The starting design was an 87-residue minibinder set against the β-strands of a DUF2262 domain-containing protein from Negativicoccus succinicivorans. Every structure and effect described here came from a computed prediction of the interface, and none was measured.

Target sequence: MNWSYVEPGFITEKVLAGRPVLLTVEPFTEAEADAAQAYADEIWNWLVANRSHIDDIAPAIVSLKNAHWLEVNEEPATVEEILPQLQNVAAVYAQKNEGILIYYDVGDMFAGNSVVIMLSPEFQFRGIQIM

Starting binder: SEKISLGDLKMLVRGTFVFKFVKIAKSKGLNKFDDKEVSELADEVYKNNADKIEGKTNPEARIESHKILDEVMPKIKKIVEKLKARQ

Backbone model:
């Protein structure tokens, strides 16, 4: 894997379902590339095996859209509209022992911002942010 | 409403900075960006804004985080242009 190092994180690009995904893991020193690789593999293997985790969260994401992110004259969004967009993982950021962020590219549904799912180090849902 | 923790705030700000920086850098043709200035900007973003978000509810934190990142975007773009010119 080709890594870039932006202290304290290692950054690489992966492919999921034919799309590029940015993967960042931290904290590591630049000398700890092998440990960073091992941690990145753990995160990636979970994501590949658990792509459907987002399906249970989609209703909460729709609620956020309809409460705060509708444009003037925009019809309320539905789960059926948002689920296909939630297949597009754009980035994963993992901080060892603190948590994991998964960034979904949802087009213009949130004014060009990403839906960010926050997970515990044990991959348990902790929250949603729009960034 | 659940309040954002300091740990969650640090992850959110840092992770989003890295994602947006790399997205811009790749759009400009940079595939390698090991640079101290990038790390320093990431730390500056967190340091200058952590107290604006800490302890806020999740809806409030979303609004403040969005504002912070919009303010940082021109700085990210400037750093990317500097890196491209050096390489």
């Amino acid at each position: 894997m080709n890594w870039s190092y932006v202290e304290p994180g290692f950054i690489t690009e992966k492919v999921l379902a034919g799309r590029p995904v940015l993967l960042t893991v931290e904290p590591f020193t630049e000398a700890e590339a092998d440990a960073a690789q091992a941690y990145a593999d753990e995160i990636w293997n979970w994501l590949v095996a658990n792509r459907s985790h987002i399906d249970d969260i989609a209703p909460a994401i729709v609620s956020l859209k309809n409460a705060h992110w509708l444009e003037v004259n925009e019809e309320p969004a539905t789960v059926e509209e948002i689920l296909p967009q939630l297949q597009n993982v754009a980035a994963v950021y993992a901080q060892k022992n603190e948590g994991i962020l998964i960034y979904y590219d949802v087009g213009d549904m949130f004014a060009g911002n990403s839906v960010v799912i926050m997970l515990s180090p044990e991959f348990q849902f902790r929250g949603i942010q729009i960034m | 409403s659940e309040k954002i923790s300091l740990g969650d705030l640090k992850m959110l700000v840092r992770g989003t900075f890295v994602f947006k920086f790399v997205k811009i850098a790749k759009s400009k043709g940079l595939n390698k960006f090991d640079d101290k200035e990038v790390s320093e900007l990431a730390d500056e973003v967190y340091k200058n804004n952590a107290d604006k978000i800490e302890g806020k509810t999740n809806p409030e934190a979303r609004i403040e985080s969005h504002k912070i990142l919009d303010e940082v975007m021109p700085k990210i773009k400037k750093i990317v242009e500097k890196l491209k010119a050096r390489q």

Helix 1 of the binder made most of the contact. Its M11, L12, T16, V18, F19 and V22 lay along a largely hydrophobic stretch of the target, while its D8, R14 and K26 formed salt bridges with the target's R126, E26 and E13, respectively. The following loop and helix 2 met the target near its N-terminus, and helix 3 reached Q129 and M131 at its C-terminus. All changes below were in the binder, and each step was built on and compared with the baseline, meaning the best design so far.

The first step, H66→V in helix 3, came out level in the prediction. Histidine had only grazed the target's N113, and valine grazed N113 and I130. Neither side chain seemed engaged enough to matter in this setting, so H66 stayed.

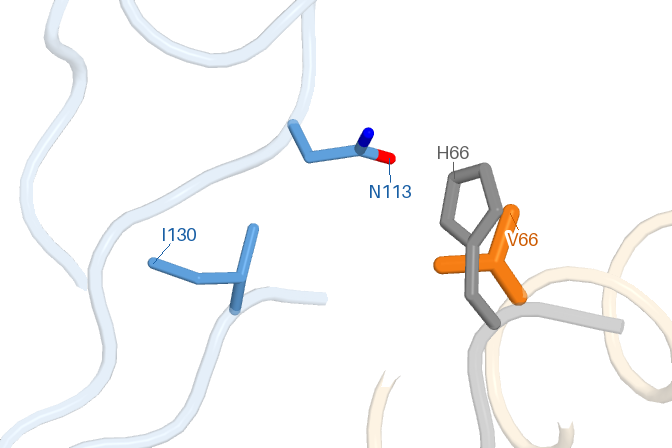
H66→V beside target N113 and I130, with the old side chain in gray, the new one in orange and target residues in blue. Dashes in these pictures mark polar contacts in a single prediction; the discussion ignores those that don't recur across predictions.

Next, L12→Q and G15→T together were predicted to bind far worse. The variant could not be placed reliably on the target. In helix 1, L12 had rested against the target's V116, Q129 and M131, and G15 had lain just within reach of Y93 and Y103. A polar amide in a greasy patch could have done the damage, as could added bulk at the glycine, and this step did not separate them.

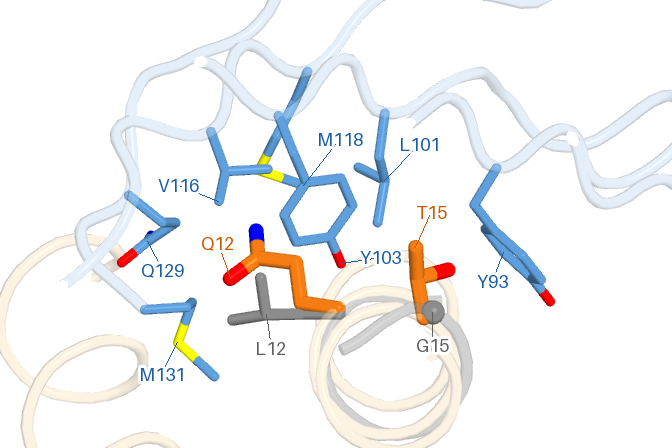
L12→Q and G15→T laid onto the earlier design's pose, with target residues including Y93, Y103, V116 and M131.

K32→L, in the loop after helix 1, came out behind in the prediction. Lysine had hydrogen-bonded to the backbone of the target's W3, whereas leucine used its own backbone to bond to S4. The binder's V18 and V22 also lost their packing on target T24 and I11, which suggests that the loop change disturbed the seating of helix 1.

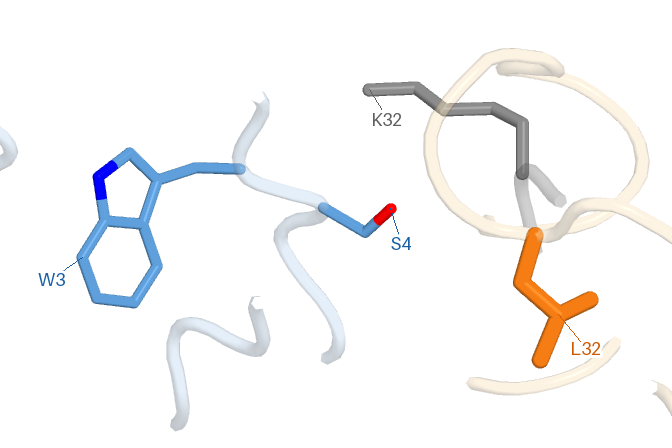
K32→L near the target's W3 and S4.

D8→S in helix 1 was predicted to destabilize the complex. Aspartate had paired with the target's R126 and leaned on M118, while the small, neutral serine only brushed M118. Losing the charge pair was a likely cost, although the binder's D34 also let go of target S4 and Y5.

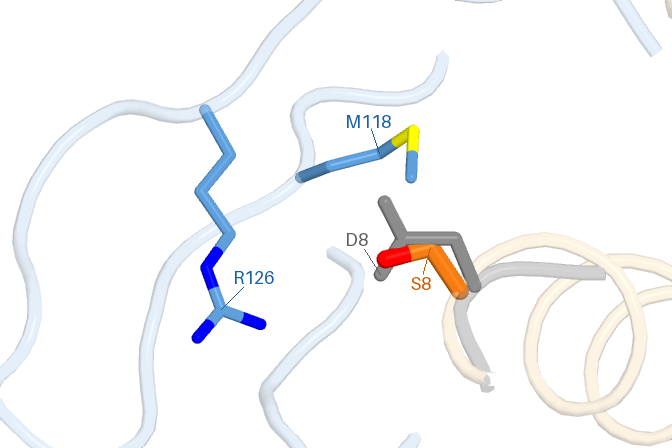
D8→S with target M118 and R126.

With G15→V alone, predicted binding was far worse, and no reliable arrangement of the complex emerged. Glycine has only a hydrogen for a side chain, which probably let helix 1 lie close over the target's Y93 and Y103. A branched side chain would wedge the surfaces apart. Threonine has much the same shape as valine, so crowding could also explain the earlier double change, though that did not clear Q12.

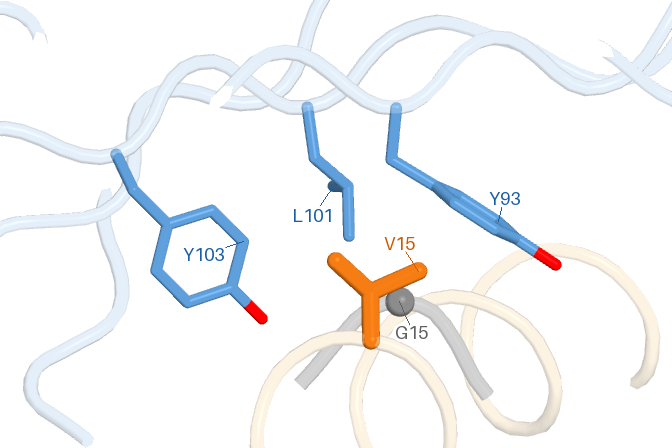
G15→V facing target Y93, L101 and Y103.

The pair M11→F and F19→M fell behind the baseline in the prediction. F11 kept methionine's contacts with the target's Y93, Q95, E98, G99 and L101 and added I100. Farther along helix 1, M19 held on to target A91 and Y103 but lost L22 and A90. The binder's R14 also lost its hydrogen bonds to the target backbone. Either substitution could have been responsible.

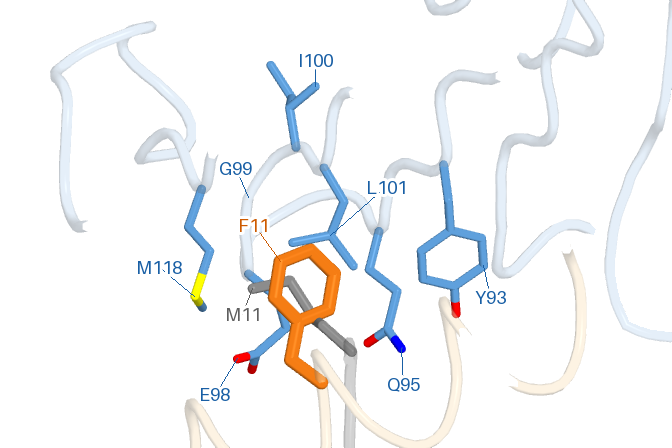
M11→F among target residues including Y93, Q95, I100 and L101.

In helix 3, N58→Q with R62→S was predicted to bind better. Q58 hydrogen-bonded to the target's Q129, as asparagine had. R62 had simply rested on Q129, but S62 bonded to it through both backbone and side chain, and also bonded to the backbone of I130 and packed against that residue. The binder's P59 and I63 now reached target L64 and H68. The small serine may have let the helix settle closer, although neither change was tested alone. Both entered the baseline.

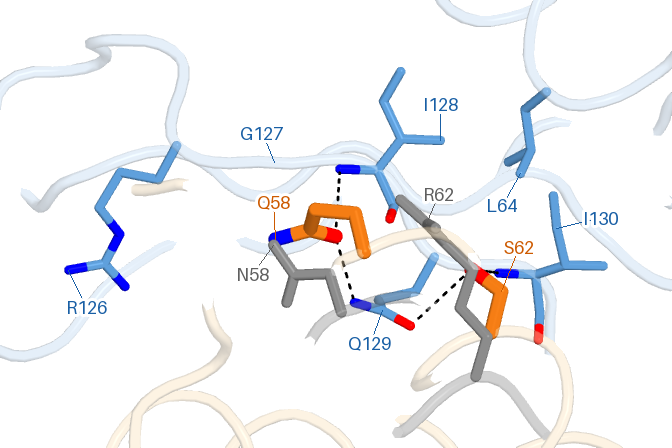
N58→Q and R62→S with target L64 and the stretch from R126 to I130.

R14→W weakened predicted binding. From helix 1, arginine had formed a salt bridge with the target's E26 and hydrogen bonds to the backbone of V6 and E7. Tryptophan kept the packing on Y93 and offered E26 a hydrogen bond, but a neutral, rigid ring apparently could not replace arginine's charge and reach.

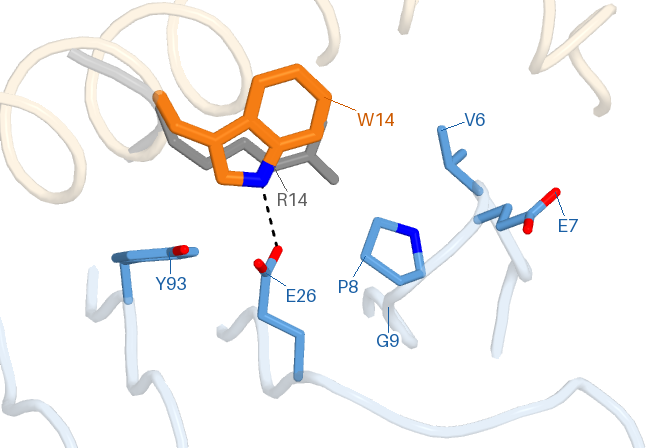
R14→W with target residues including V6, E7, E26 and Y93.

The prediction put S65→P behind the baseline. Both residues sat against the target's M131, but the binder's S62 lost its backbone bond to Q129 and its P59 came off target L64. Proline lacks the backbone NH that a helix relies on, so it probably distorted helix 3.

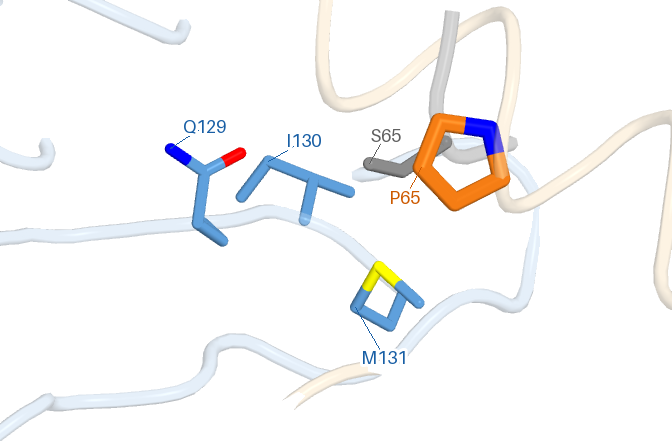
S65→P beside target Q129, I130 and M131.

F19→M, now on its own, was predicted to bind worse. Phenylalanine in this baseline touched the target's A91 and Y103, and methionine touched both plus L22, so the contacts did not explain the result. A flat, rigid ring may simply suit this patch better than a flexible chain.

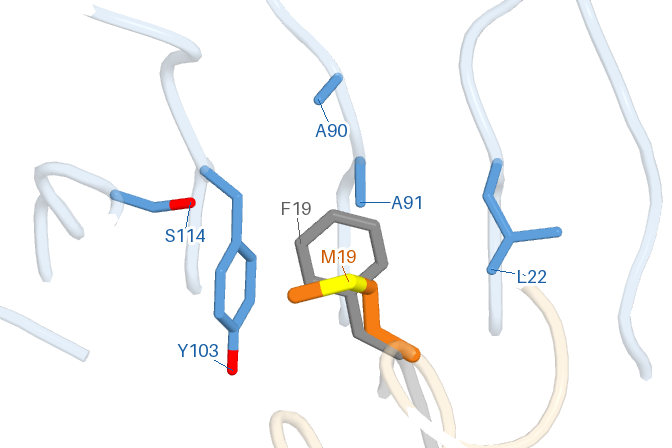
F19→M with target L22, A90, A91, Y103 and S114.

Combining R14→M with Q58→Y destabilized the modelled complex. M14 gave up the salt bridge to the target's E26 and the bonds to V6 and E7, and hardly reached Y93. Y58 spread over target M118, R126, G127 and Q129, bonding to Q129 through its backbone in place of glutamine's side-chain bond. Given the tryptophan result, losing arginine was the likelier cause, and the tyrosine's own effect remained unknown.

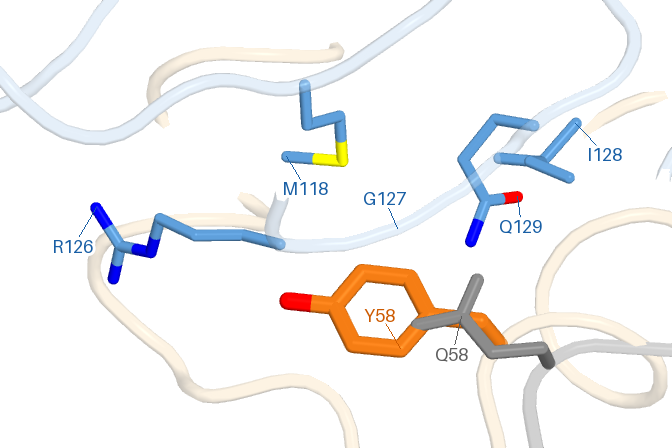
Q58→Y alongside target M118 and R126 through Q129.

D8→R and A61→Y together came out behind in the prediction. R8 still lay against the target's M118, but it put a positive charge next to R126, where aspartate had supplied a negative one. In helix 3, Y61 made fuller contact with target Q129 than alanine had, while the neighboring S62 lost its backbone bond to that residue. Charge repulsion was a plausible cause, with the tyrosine's bulk possibly contributing.

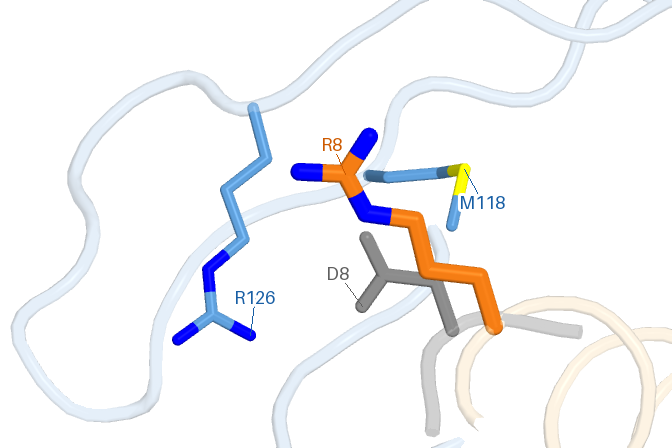
D8→R next to target M118 and R126.

R14→V was predicted to bind worse. Valine kept contact with the target's Y93 but made none of arginine's polar links to E26, V6 or E7. As with tryptophan, hydrophobic contact with Y93 seemed a poor substitute for them.

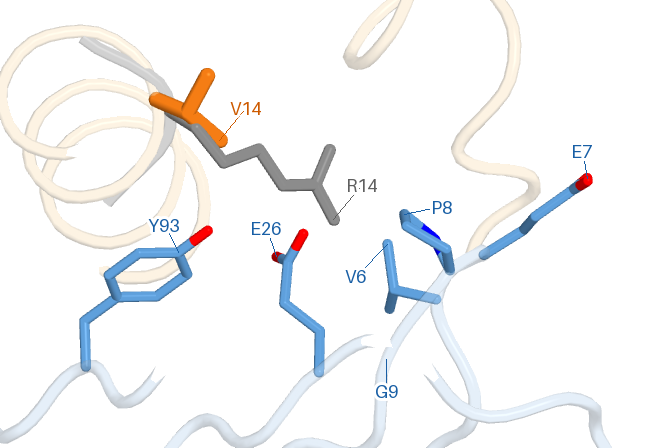
R14→V with nearby target residues, among them V6, E7, E26 and Y93.

A61→Q in helix 3 trailed the baseline in the prediction. Glutamine only skimmed the target's Q129, just as alanine had. Elsewhere, the binder's R14 lost its bond to target E7, and its H66 lost contact with W69. The longer side chain gained nothing visible, and the local contacts gave no clear reason for the drop.

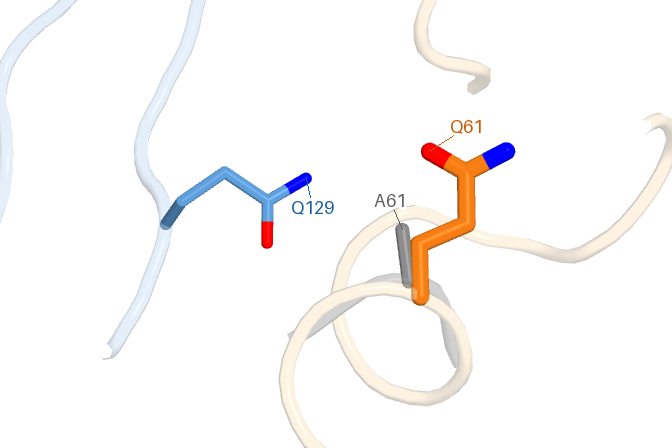
A61→Q near the target's Q129.

D35→L, in the loop before helix 2, came out far ahead in the prediction. Both residues packed against the target's V6, but L35 also formed a backbone-to-backbone hydrogen bond with E7, and the binder's D34 joined in on V6. Leucine is a more natural neighbor for valine than a carboxylate, which is costly to strip of water, and it probably helped the loop lie along the end of this strand. Some helix 1 contacts were lost, including R14's bond to target E7. L35 was carried forward with Q58 and S62.

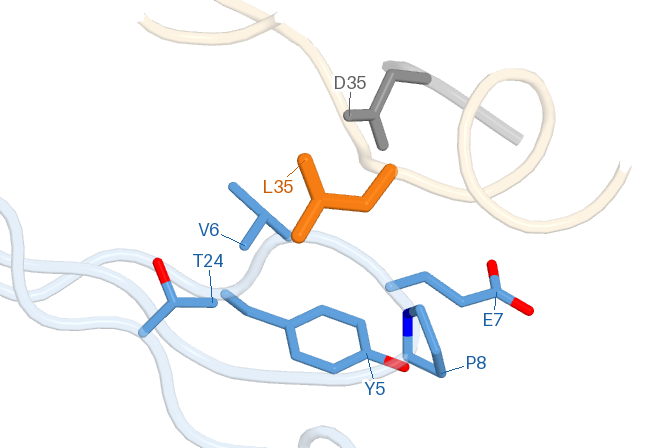
D35→L with target Y5, V6, E7, P8 and T24.

H66→V was then tried on this baseline and was predicted to stabilize the complex. By now histidine rested on the target's W69 and hydrogen-bonded to N113. Valine gave up that bond and nestled among W69, N113 and I130, while the binder's S62 regained contacts with target Q129 and I130. The same change had been neutral at the outset, so the intervening changes had presumably brought helix 3 close enough for a compact hydrophobic residue to help. V66 was kept.

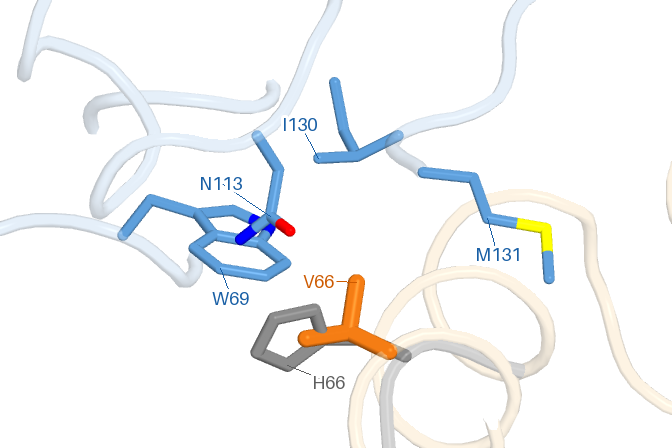
H66→V among target W69, N113, I130 and M131.

Predicted binding was worse for K20→L with S62→V. In helix 1, K20 had been in marginal contact with the target's M131, and L20 found no consistent partner. V62 packed against target W69 and I130 but made none of serine's hydrogen bonds to Q129 and I130. That loss looked the more likely cause, though the changes were not separated.

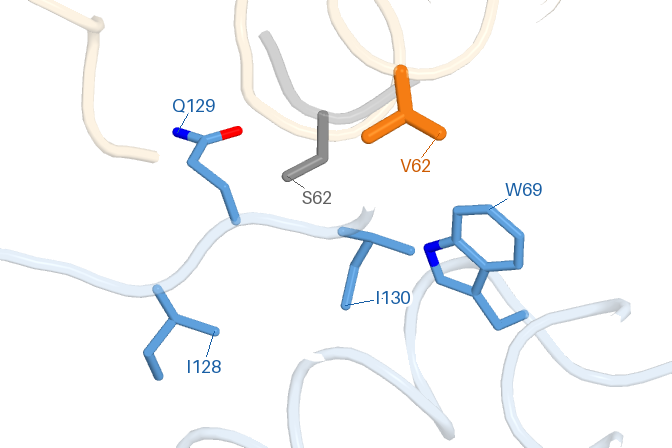
S62→V with target W69, I128, Q129 and I130.

D8→E with M11→L left predicted binding about the same. E8 touched the target's R126 without aspartate's salt bridge, and L11 reproduced methionine's contacts with Y93, Q95, E98, G99 and L101. Preserving the negative charge and the aliphatic packing appeared to be enough, although opposing effects could have cancelled. The baseline kept D8 and M11.

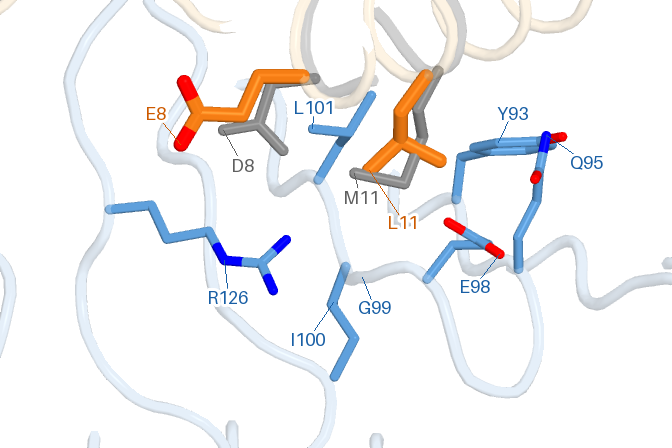
D8→E and M11→L with target residues including Y93, Q95, L101 and R126.

R14→I with V66→M was predicted to destabilize the complex. Arginine's remaining contact in this baseline was its salt bridge to the target's E26, and isoleucine made only glancing contact with E26, Y93 and Q95. M66 kept valine's partners and added target M131. The result matched the other replacements of R14, so it said little about methionine at 66.

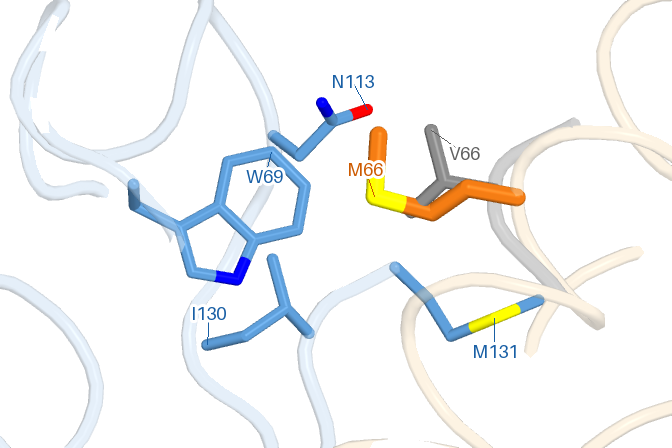
V66→M beside target W69, N113, I130 and M131.

The best design of the series therefore carried D35→L, N58→Q, R62→S and H66→V. It was predicted to bind far better than the start, with a confidently modelled interface.

Its sequence: SEKISLGDLKMLVRGTFVFKFVKIAKSKGLNKFDLKEVSELADEVYKNNADKIEGKTQPEASIESVKILDEVMPKIKKIVEKLKARQ

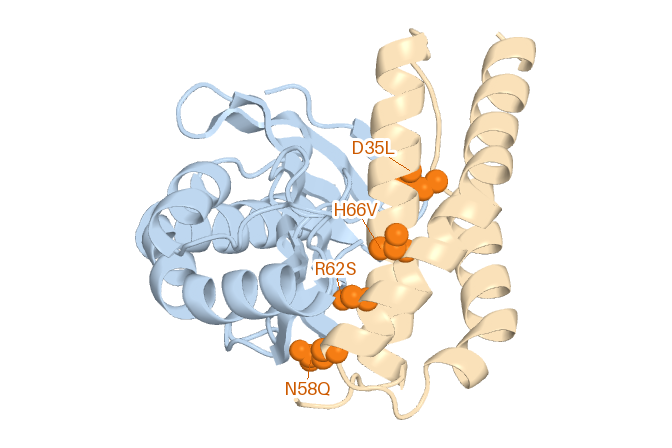
The whole final complex, with the target in pale blue, the binder in pale orange and side chains that differ from the start as orange spheres.

For this target, the predictions favored a close-fitting, mostly hydrophobic helix 1. That meant glycine at binder position 15, leucine at 12 against the target's V116 and M131, and phenylalanine at 19 against A91 and Y103. Position 11 took methionine, or leucine when paired with E8. Around that core, they favored complementary charges, with arginine at 14 for the target's E26 and an acidic residue at 8 near R126. The binder's T16, V22 and K26 kept their contacts but were never varied.

Away from helix 1, the largest predicted gain came from leucine at 35, lying on the target's V6 with its backbone bonded to E7. In helix 3, the favored arrangement was glutamine at 58 together with serine at 62, hydrogen-bonding along the target's strand from R126 to I130. Valine at 66, against the target's W69 and I130, helped only once the other changes were in place. The predictions argued most strongly against a branched side chain at 15, and also against replacing R14, removing the negative charge at 8, or putting methionine at 19, leucine at 32, a larger residue at 61 or proline at 65.